The starting design is a nanobody modelled against an RNA-binding S4 domain-containing protein from Mesoaciditogaceae. All structures and binding changes here are computed predictions, not observations.

Target sequence: MRLDKFLKISGIIRRRTVSQEVIELGGVTKDGRTLKPSYEVKVGDLLTVRMKNETVQIKITAIPLGNVRGSYFEIVSQKANGGELD

Starting nanobody: QVQLVESGGGLVQPGGSLRLSCAASGFPIQLYYMGWYRQAPGKQRELVARFAVAATPKYADSVKGRFTISGDNAKNTVYLQMNSLKPEDTAVYYCNARDRLVFFGEKPDDYWGQGTQVTVSS

Predicted starting complex, target first:
Amino acid sequence: MRLDKFLKISGIIRRRTVSQEVIELGGVTKDGRTLKPSYEVKVGDLLTVRMKNETVQIKITAIPLGNVRGSYFEIVSQKANGGELD
Amino acid sequence: QVQLVESGGGLVQPGGSLRLSCAASGFPIQLYYMGWYRQAPGKQRELVARFAVAATPKYADSVKGRFTISGDNAKNTVYLQMNSLKPEDTAVYYCNARDRLVFFGEKPDDYWGQGTQVTVSS
């Protein structure tokens, strides 16, 4: 499954077009490497996602089959991005 | 769709304890800041406690040391343990889910339960 689709279906990013923009701006890395929207997500991948207020590290636990609701990742660490959350 | 159902409210004497539950459906709670807010008559709704997976919980100063927020990912439920209750804690308590994973240019959505009454009285 493409990274941009995974982020949409998993609920990390609600809109796929926003997902593509965030990834293209270097918002998602693996082992310090910026990923492309077309990156093929694998179970066990450890991804760093930079967001507005925090940066999270997620471990991929399953690959969605179609648009099925479910748990597809675990948040394993978090840092606030230099400010108060909220 | 996101749905939040609160339970555990009631009438309790000063110094007593209550445990509030917020069962979430339609989404994994790890995607959200999960919180408890309260509103007393004639007052604005205020944050009581906020929970997020892998983050340190946040508390209002008035409840620190007395209230504990926690989450159970397997049950997709958030709890508020309220100890040493005071009459000033009397309010309707609301569960809230706020978008946690927000990118530049996005506006976070809030989702609210219907509320559960907590009354602390002799």

Numbering runs sequentially along each chain. In CDR3, the binder's Leu101 and Phe103 cover a hydrophobic patch that includes the target's Ile12, Ile13, Val22 and Met51, while Asp99 and Arg100 form salt bridges with target Arg14 and Glu54. In CDR1, Gln30 and Leu31 lie against target Phe73, and CDR2 reaches target Gln78 and Asp86. Each variant is compared with the parent sequence, the best design up to that point.

Problem: Characterise the binding outcome of G26P/E106D.

Solution: Unchanged binding is predicted. Binder position 26 in CDR1 only grazes target Arg69, and position 106 in CDR3 only grazes Val18, before and after. Aspartate shortens the side chain but keeps its negative charge.

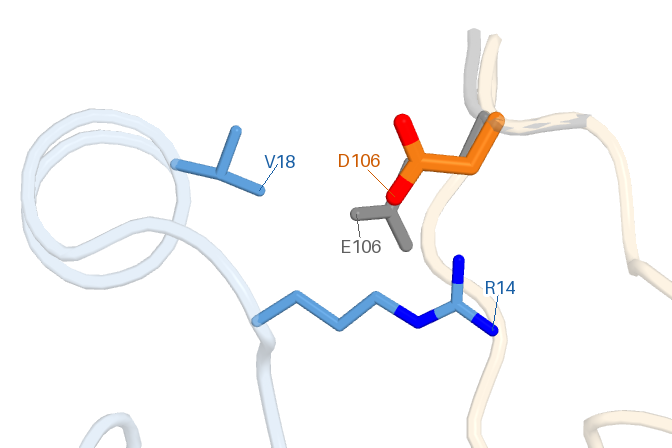
E106D near target Arg14 and Val18, with the old side chain gray, the new one orange and target residues blue. Each close-up shows one of several predicted models, with close polar atoms joined by dashes; the discussion ignores those that don't recur across predictions.

Problem: Does R100M weaken binding?

Solution: Yes, the model says it does. The binder's Arg100 rests against target Glu54 and pairs with its charge. Neutral methionine cannot form that salt bridge, which may be why the variant finds no reliable placement.

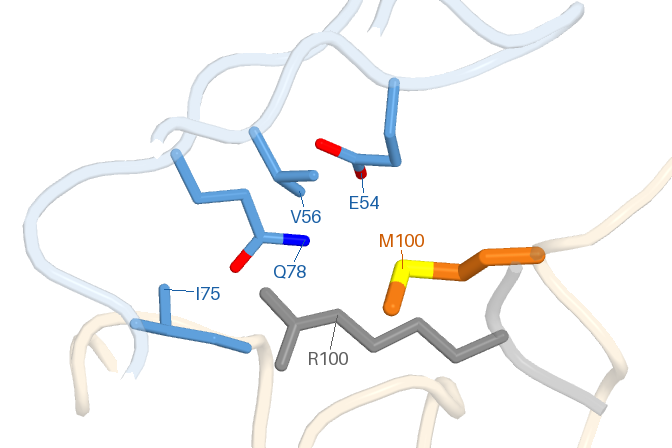
R100M with target Glu54, Val56, Ile75 and Gln78.

Problem: Can you tell me whether R98N/V102G improves or worsens binding to the target?

Solution: It is predicted to worsen it, and the binding mode becomes uncertain. In the parent's CDR3, Arg98 brushes target Asp86, and Val102 makes a backbone hydrogen bond with target Lys52. Losing a positive charge or loosening the loop with glycine could be responsible.

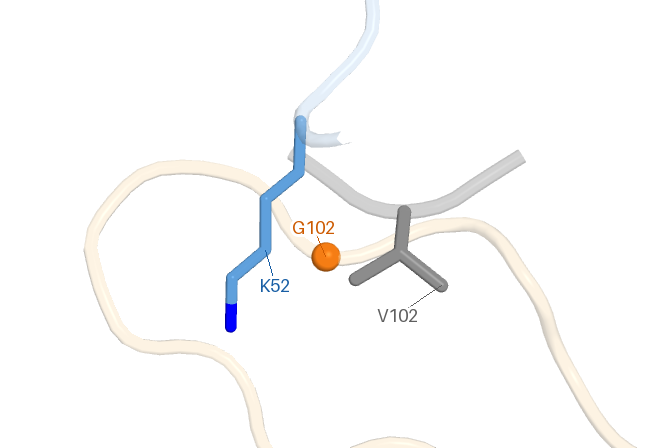
V102G beside target Lys52.

Problem: Characterise the binding outcome of G26W.

Solution: Computed binding is about the same. The binder's Gly26 hardly reaches target Arg69, and tryptophan finds no lasting contact, so its large ring appears to add nothing at this edge.

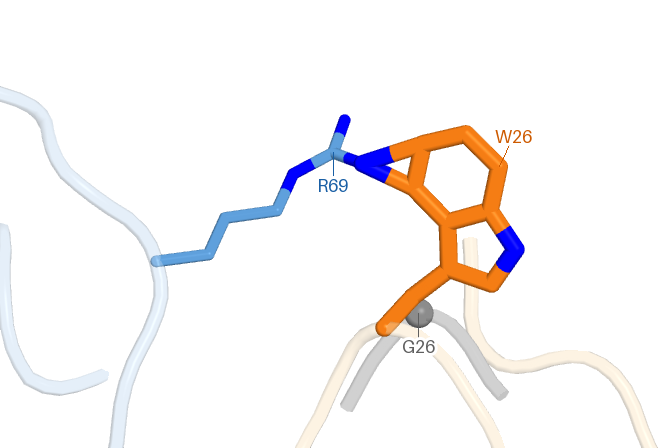
G26W near target Arg69.

Problem: Does Q30F weaken binding?

Solution: Yes, in the prediction. The binder's Gln30 lies against target Phe73 and hydrogen-bonds to its backbone. A phenylalanine side chain cannot make that bond, a plausible reason why the model cannot settle on a complex.

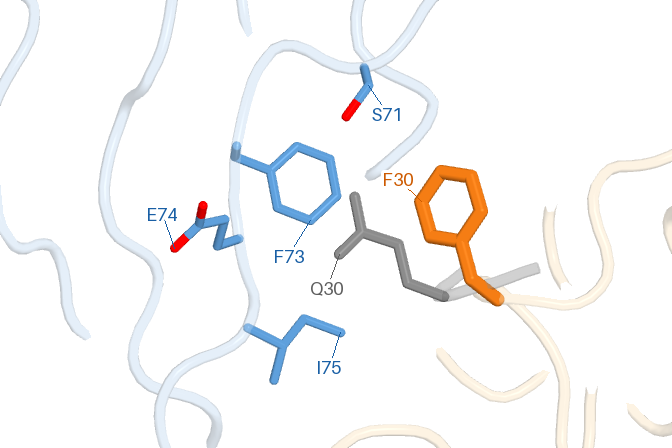
Q30F with target Ser71, Phe73, Glu74 and Ile75.

Problem: Can you tell me whether V102Y improves or worsens binding to the target?

Solution: Neither; it looks neutral in the model. The binder's Tyr102 keeps the backbone bond to target Lys52, leans on that residue and adds a hydrogen bond to Asn53. Extra contacts evidently need not bring a predicted gain.

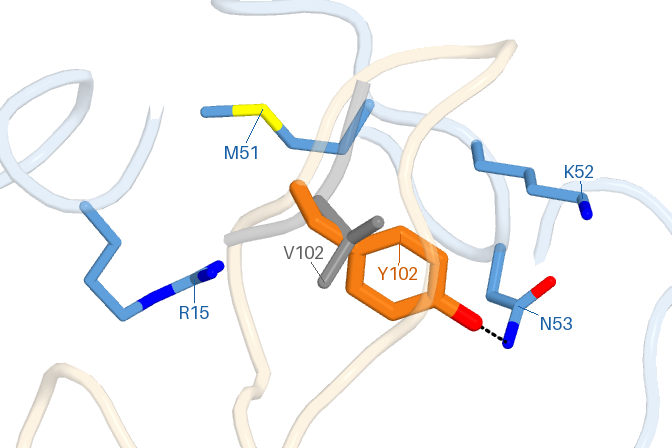
V102Y with target Arg15, Met51, Lys52 and Asn53.

Problem: Characterise the binding outcome of Y33V/L101W.

Solution: Greatly improved binding is predicted, and this becomes the parent sequence. In CDR1, Val33 gives up tyrosine's hydrogen bond to target Glu54 and its contact with Leu85. In CDR3, Trp101 keeps leucine's contacts with target Ile12 and Met51, extends to Glu54, Val56 and Ile75, and hydrogen-bonds to Glu54. The indole suits a hydrophobic patch with an acidic edge, and valine may make room for it, though neither replacement is tested alone.

Elsewhere, the binder's Phe104 gains target Val18, Glu21 and Val22. Its Val102 loses the Lys52 bond, Phe103 leaves Val49, and Arg100 keeps only its salt bridge to Glu54.

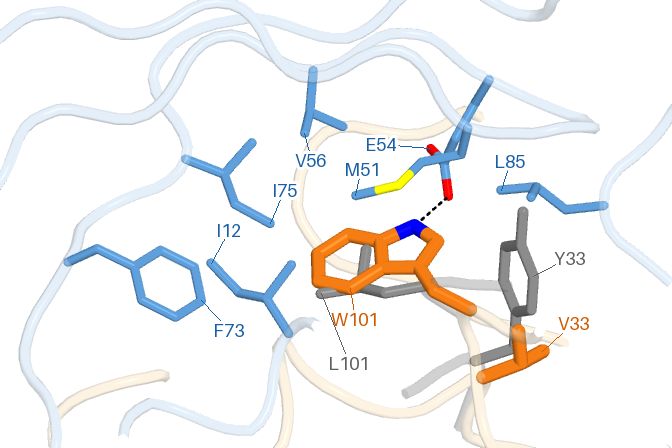
Y33V/L101W with target Ile12, Met51, Glu54, Val56, Ile75 and Leu85.

Problem: Does F103I weaken binding?

Solution: Yes, by a large predicted margin. The binder's Phe103 spans target Ile13, Val18, Val22 and Met51, whereas isoleucine retains only Val18. The binder shifts, and its Trp101 loses the hydrogen bond to target Glu54. A smaller, branched side chain seems unable to fill the ring's place.

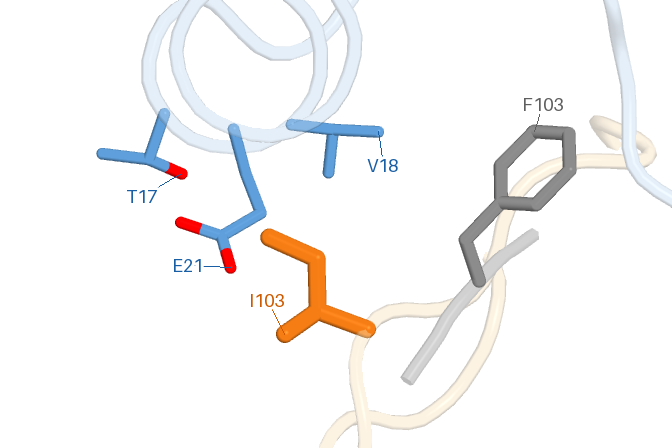
F103I with target Thr17, Val18 and Glu21, the old binder laid onto the new pose.

Problem: Can you tell me whether V102P improves or worsens binding to the target?

Solution: Neither, according to the model. The binder's Val102 now only skims target Arg14, so proline has little to lose by making no stable contact. Binder Phe104 leaves target Val18, Glu21 and Val22 while Ala55 gains Gln78, with no clear net effect.

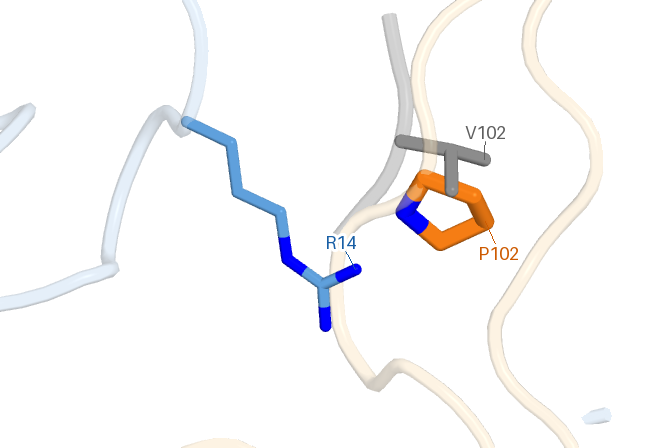
V102P near target Arg14.

Problem: Characterise the binding outcome of L31M/R100F.

Solution: Severely impaired binding is predicted, with no dependable placement. The binder's Leu31 fits against target Gly11, Ile12 and Phe73, and Arg100 pairs with Glu54. Phenylalanine removes that charge pair, as R100M does, though the more flexible Met31 may also contribute.

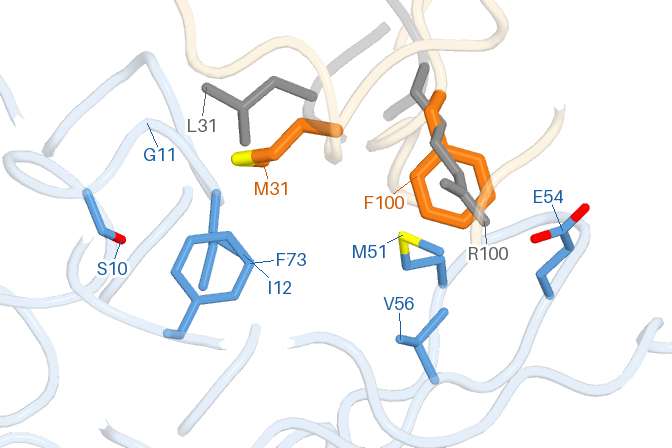
L31M/R100F with target Gly11, Ile12, Glu54 and Phe73.

Problem: Does E106L weaken binding?

Solution: Yes, the computed loss is large. Both side chains only graze target Val18, so direct contact does not explain it. The binder's Trp101 loses its hold on target Glu54, though it gains Val49 and Phe73. Since the earlier variant with Asp106 is tolerated, negative charge near target Arg14 and Arg15 may matter.

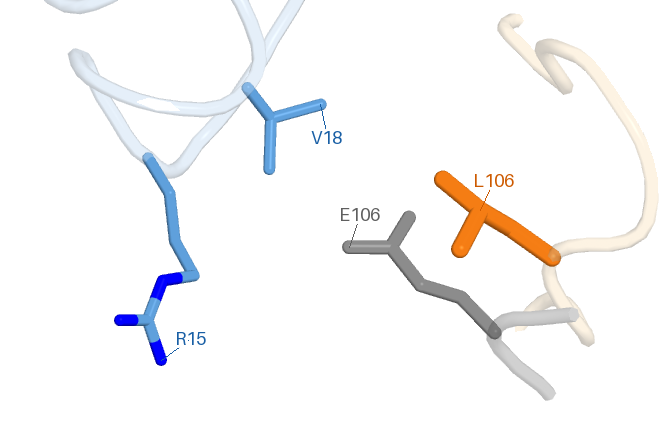
E106L with target Arg15 and Val18.

Problem: Can you tell me whether D110N improves or worsens binding to the target?

Solution: It improves predicted binding, and the replacement joins the parent sequence. Neither side chain at this CDR3 position holds a contact with the target, but the binder's Arg98 now rests against target Asp86. Removing the charge may free that arginine or adjust the loop; the contacts leave the cause open.

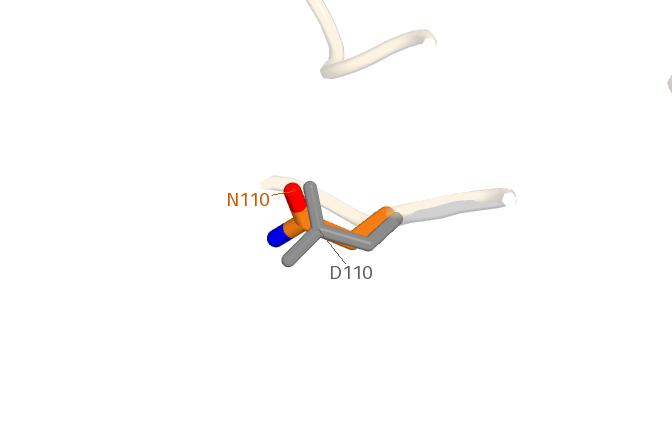
D110N, with no target residue close enough to draw.

Problem: Characterise the binding outcome of F103I/P108G.

Solution: Strongly impaired binding is expected. The binder's Ile103 reaches target Ile13, Val18 and Met51 but misses Val22. Position 108 stays clear of the target, although glycine could loosen CDR3. The loss is consistent with F103I alone.

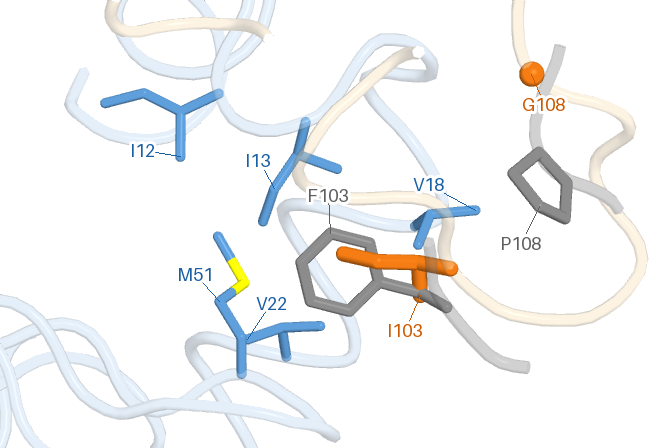
F103I/P108G with target Ile12, Ile13, Val18, Val22 and Met51.

Problem: Does M34L/F103I weaken binding?

Solution: Yes, the model indicates so. Binder position 34 in CDR1 has no lasting target contact either way, while Ile103 keeps target Ile13 and Val18 but loses Val22 and Met51. Binder Leu31 and Phe104 also shed contacts. The missing ring is again the likely cause.

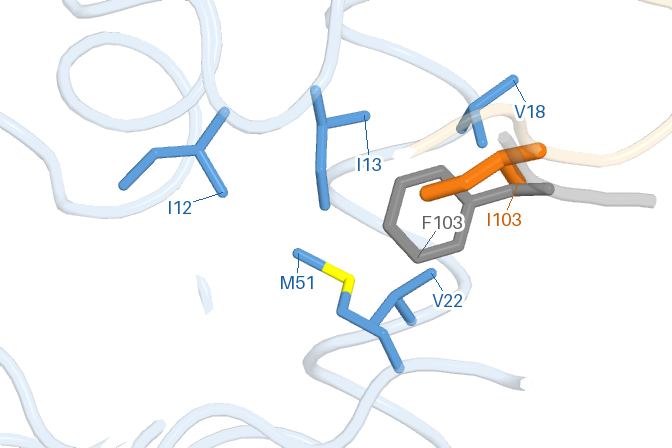
F103I with target Ile12, Ile13, Val18, Val22 and Met51.

Problem: Can you tell me whether P28T improves or worsens binding to the target?

Solution: It improves it in the model and is carried forward. The binder's Pro28 sits against target Ser71, whereas threonine just brushes Phe73. Binder Gln30 gains a hydrogen bond to the backbone of target Ile75, Ala54 moves from Ile75 to Ser77, and Phe104 leaves Val18 and Glu21. Releasing proline's constraint may let CDR1 settle better along the target's strand.

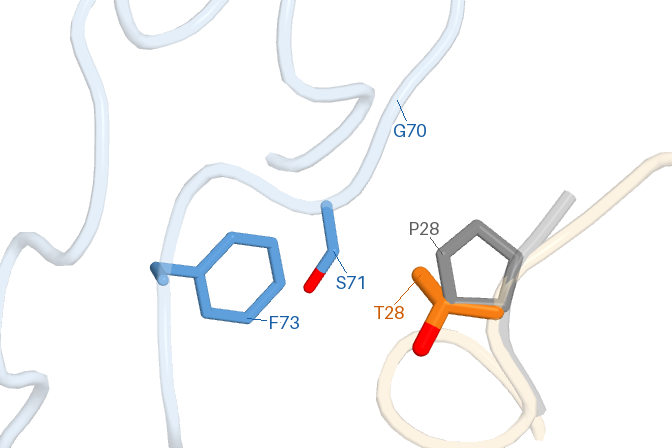
P28T with target Gly70, Ser71 and Phe73.

Problem: Characterise the binding outcome of L31P/K107P.

Solution: Predicted binding is heavily impaired, and the placement is unreliable. In the parent, Leu31 nestles against target Gly11, Ile12 and Phe73, while Lys107 in CDR3 scarcely meets Arg14. Proline could disrupt the leucine's fit or distort either loop, and the two effects cannot be separated.

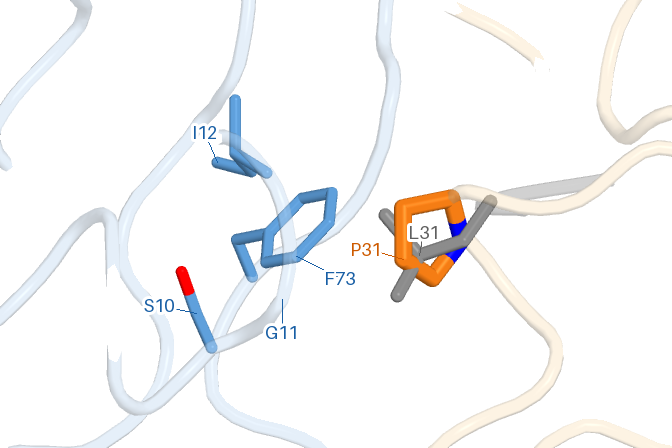
L31P with target Ser10, Gly11, Ile12 and Phe73.

The best design overall carries P28T/Y33V/L101W/D110N. It is predicted to bind far better than the start, with a confidently modelled interface.

Final sequence: QVQLVESGGGLVQPGGSLRLSCAASGFTIQLYVMGWYRQAPGKQRELVARFAVAATPKYADSVKGRFTISGDNAKNTVYLQMNSLKPEDTAVYYCNARDRWVFFGEKPDNYWGQGTQVTVSS

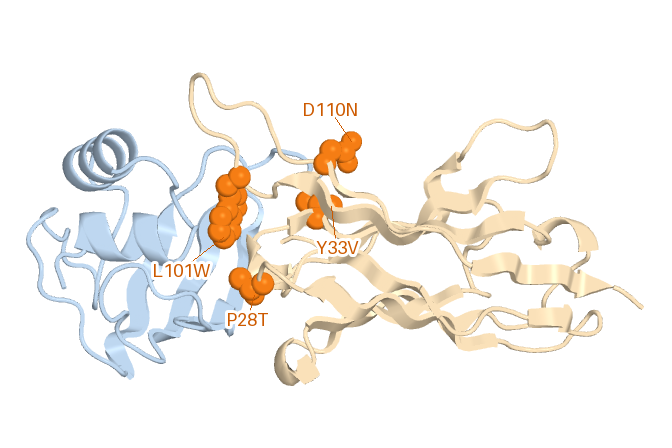
The final complex, with the target pale blue, the binder pale orange and side chains that differ from the start as orange spheres.

The predictions favor large aromatic side chains over this target's hydrophobic patch. Binder Trp101, introduced together with Val33, covers target Ile12, Met51, Val56 and Ile75 and hydrogen-bonds to Glu54. Binder Phe103 fills the space among target Ile13, Val18, Val22 and Met51.

Around this core, they favor complementary charges: binder Arg100 against target Glu54, Glu106 against Arg15, Asp99 and Asp109 against Arg14, and Lys58 against Glu84. Of these, only positions 100 and 106 are tested. In CDR1, they favor polar Gln30 bonding to the backbone of target Phe73 and Ile75, with hydrophobic Leu31 beside it. Threonine at binder position 28 and neutral asparagine at 110 seem to help indirectly.

The changes to avoid, on these predictions, are shrinking Phe103 to isoleucine and putting hydrophobic residues at binder positions 30, 100 or 106. Replacing Leu31 also looks risky, though it is only tried in pairs. Added bulk at positions 26 and 102 brings no predicted benefit.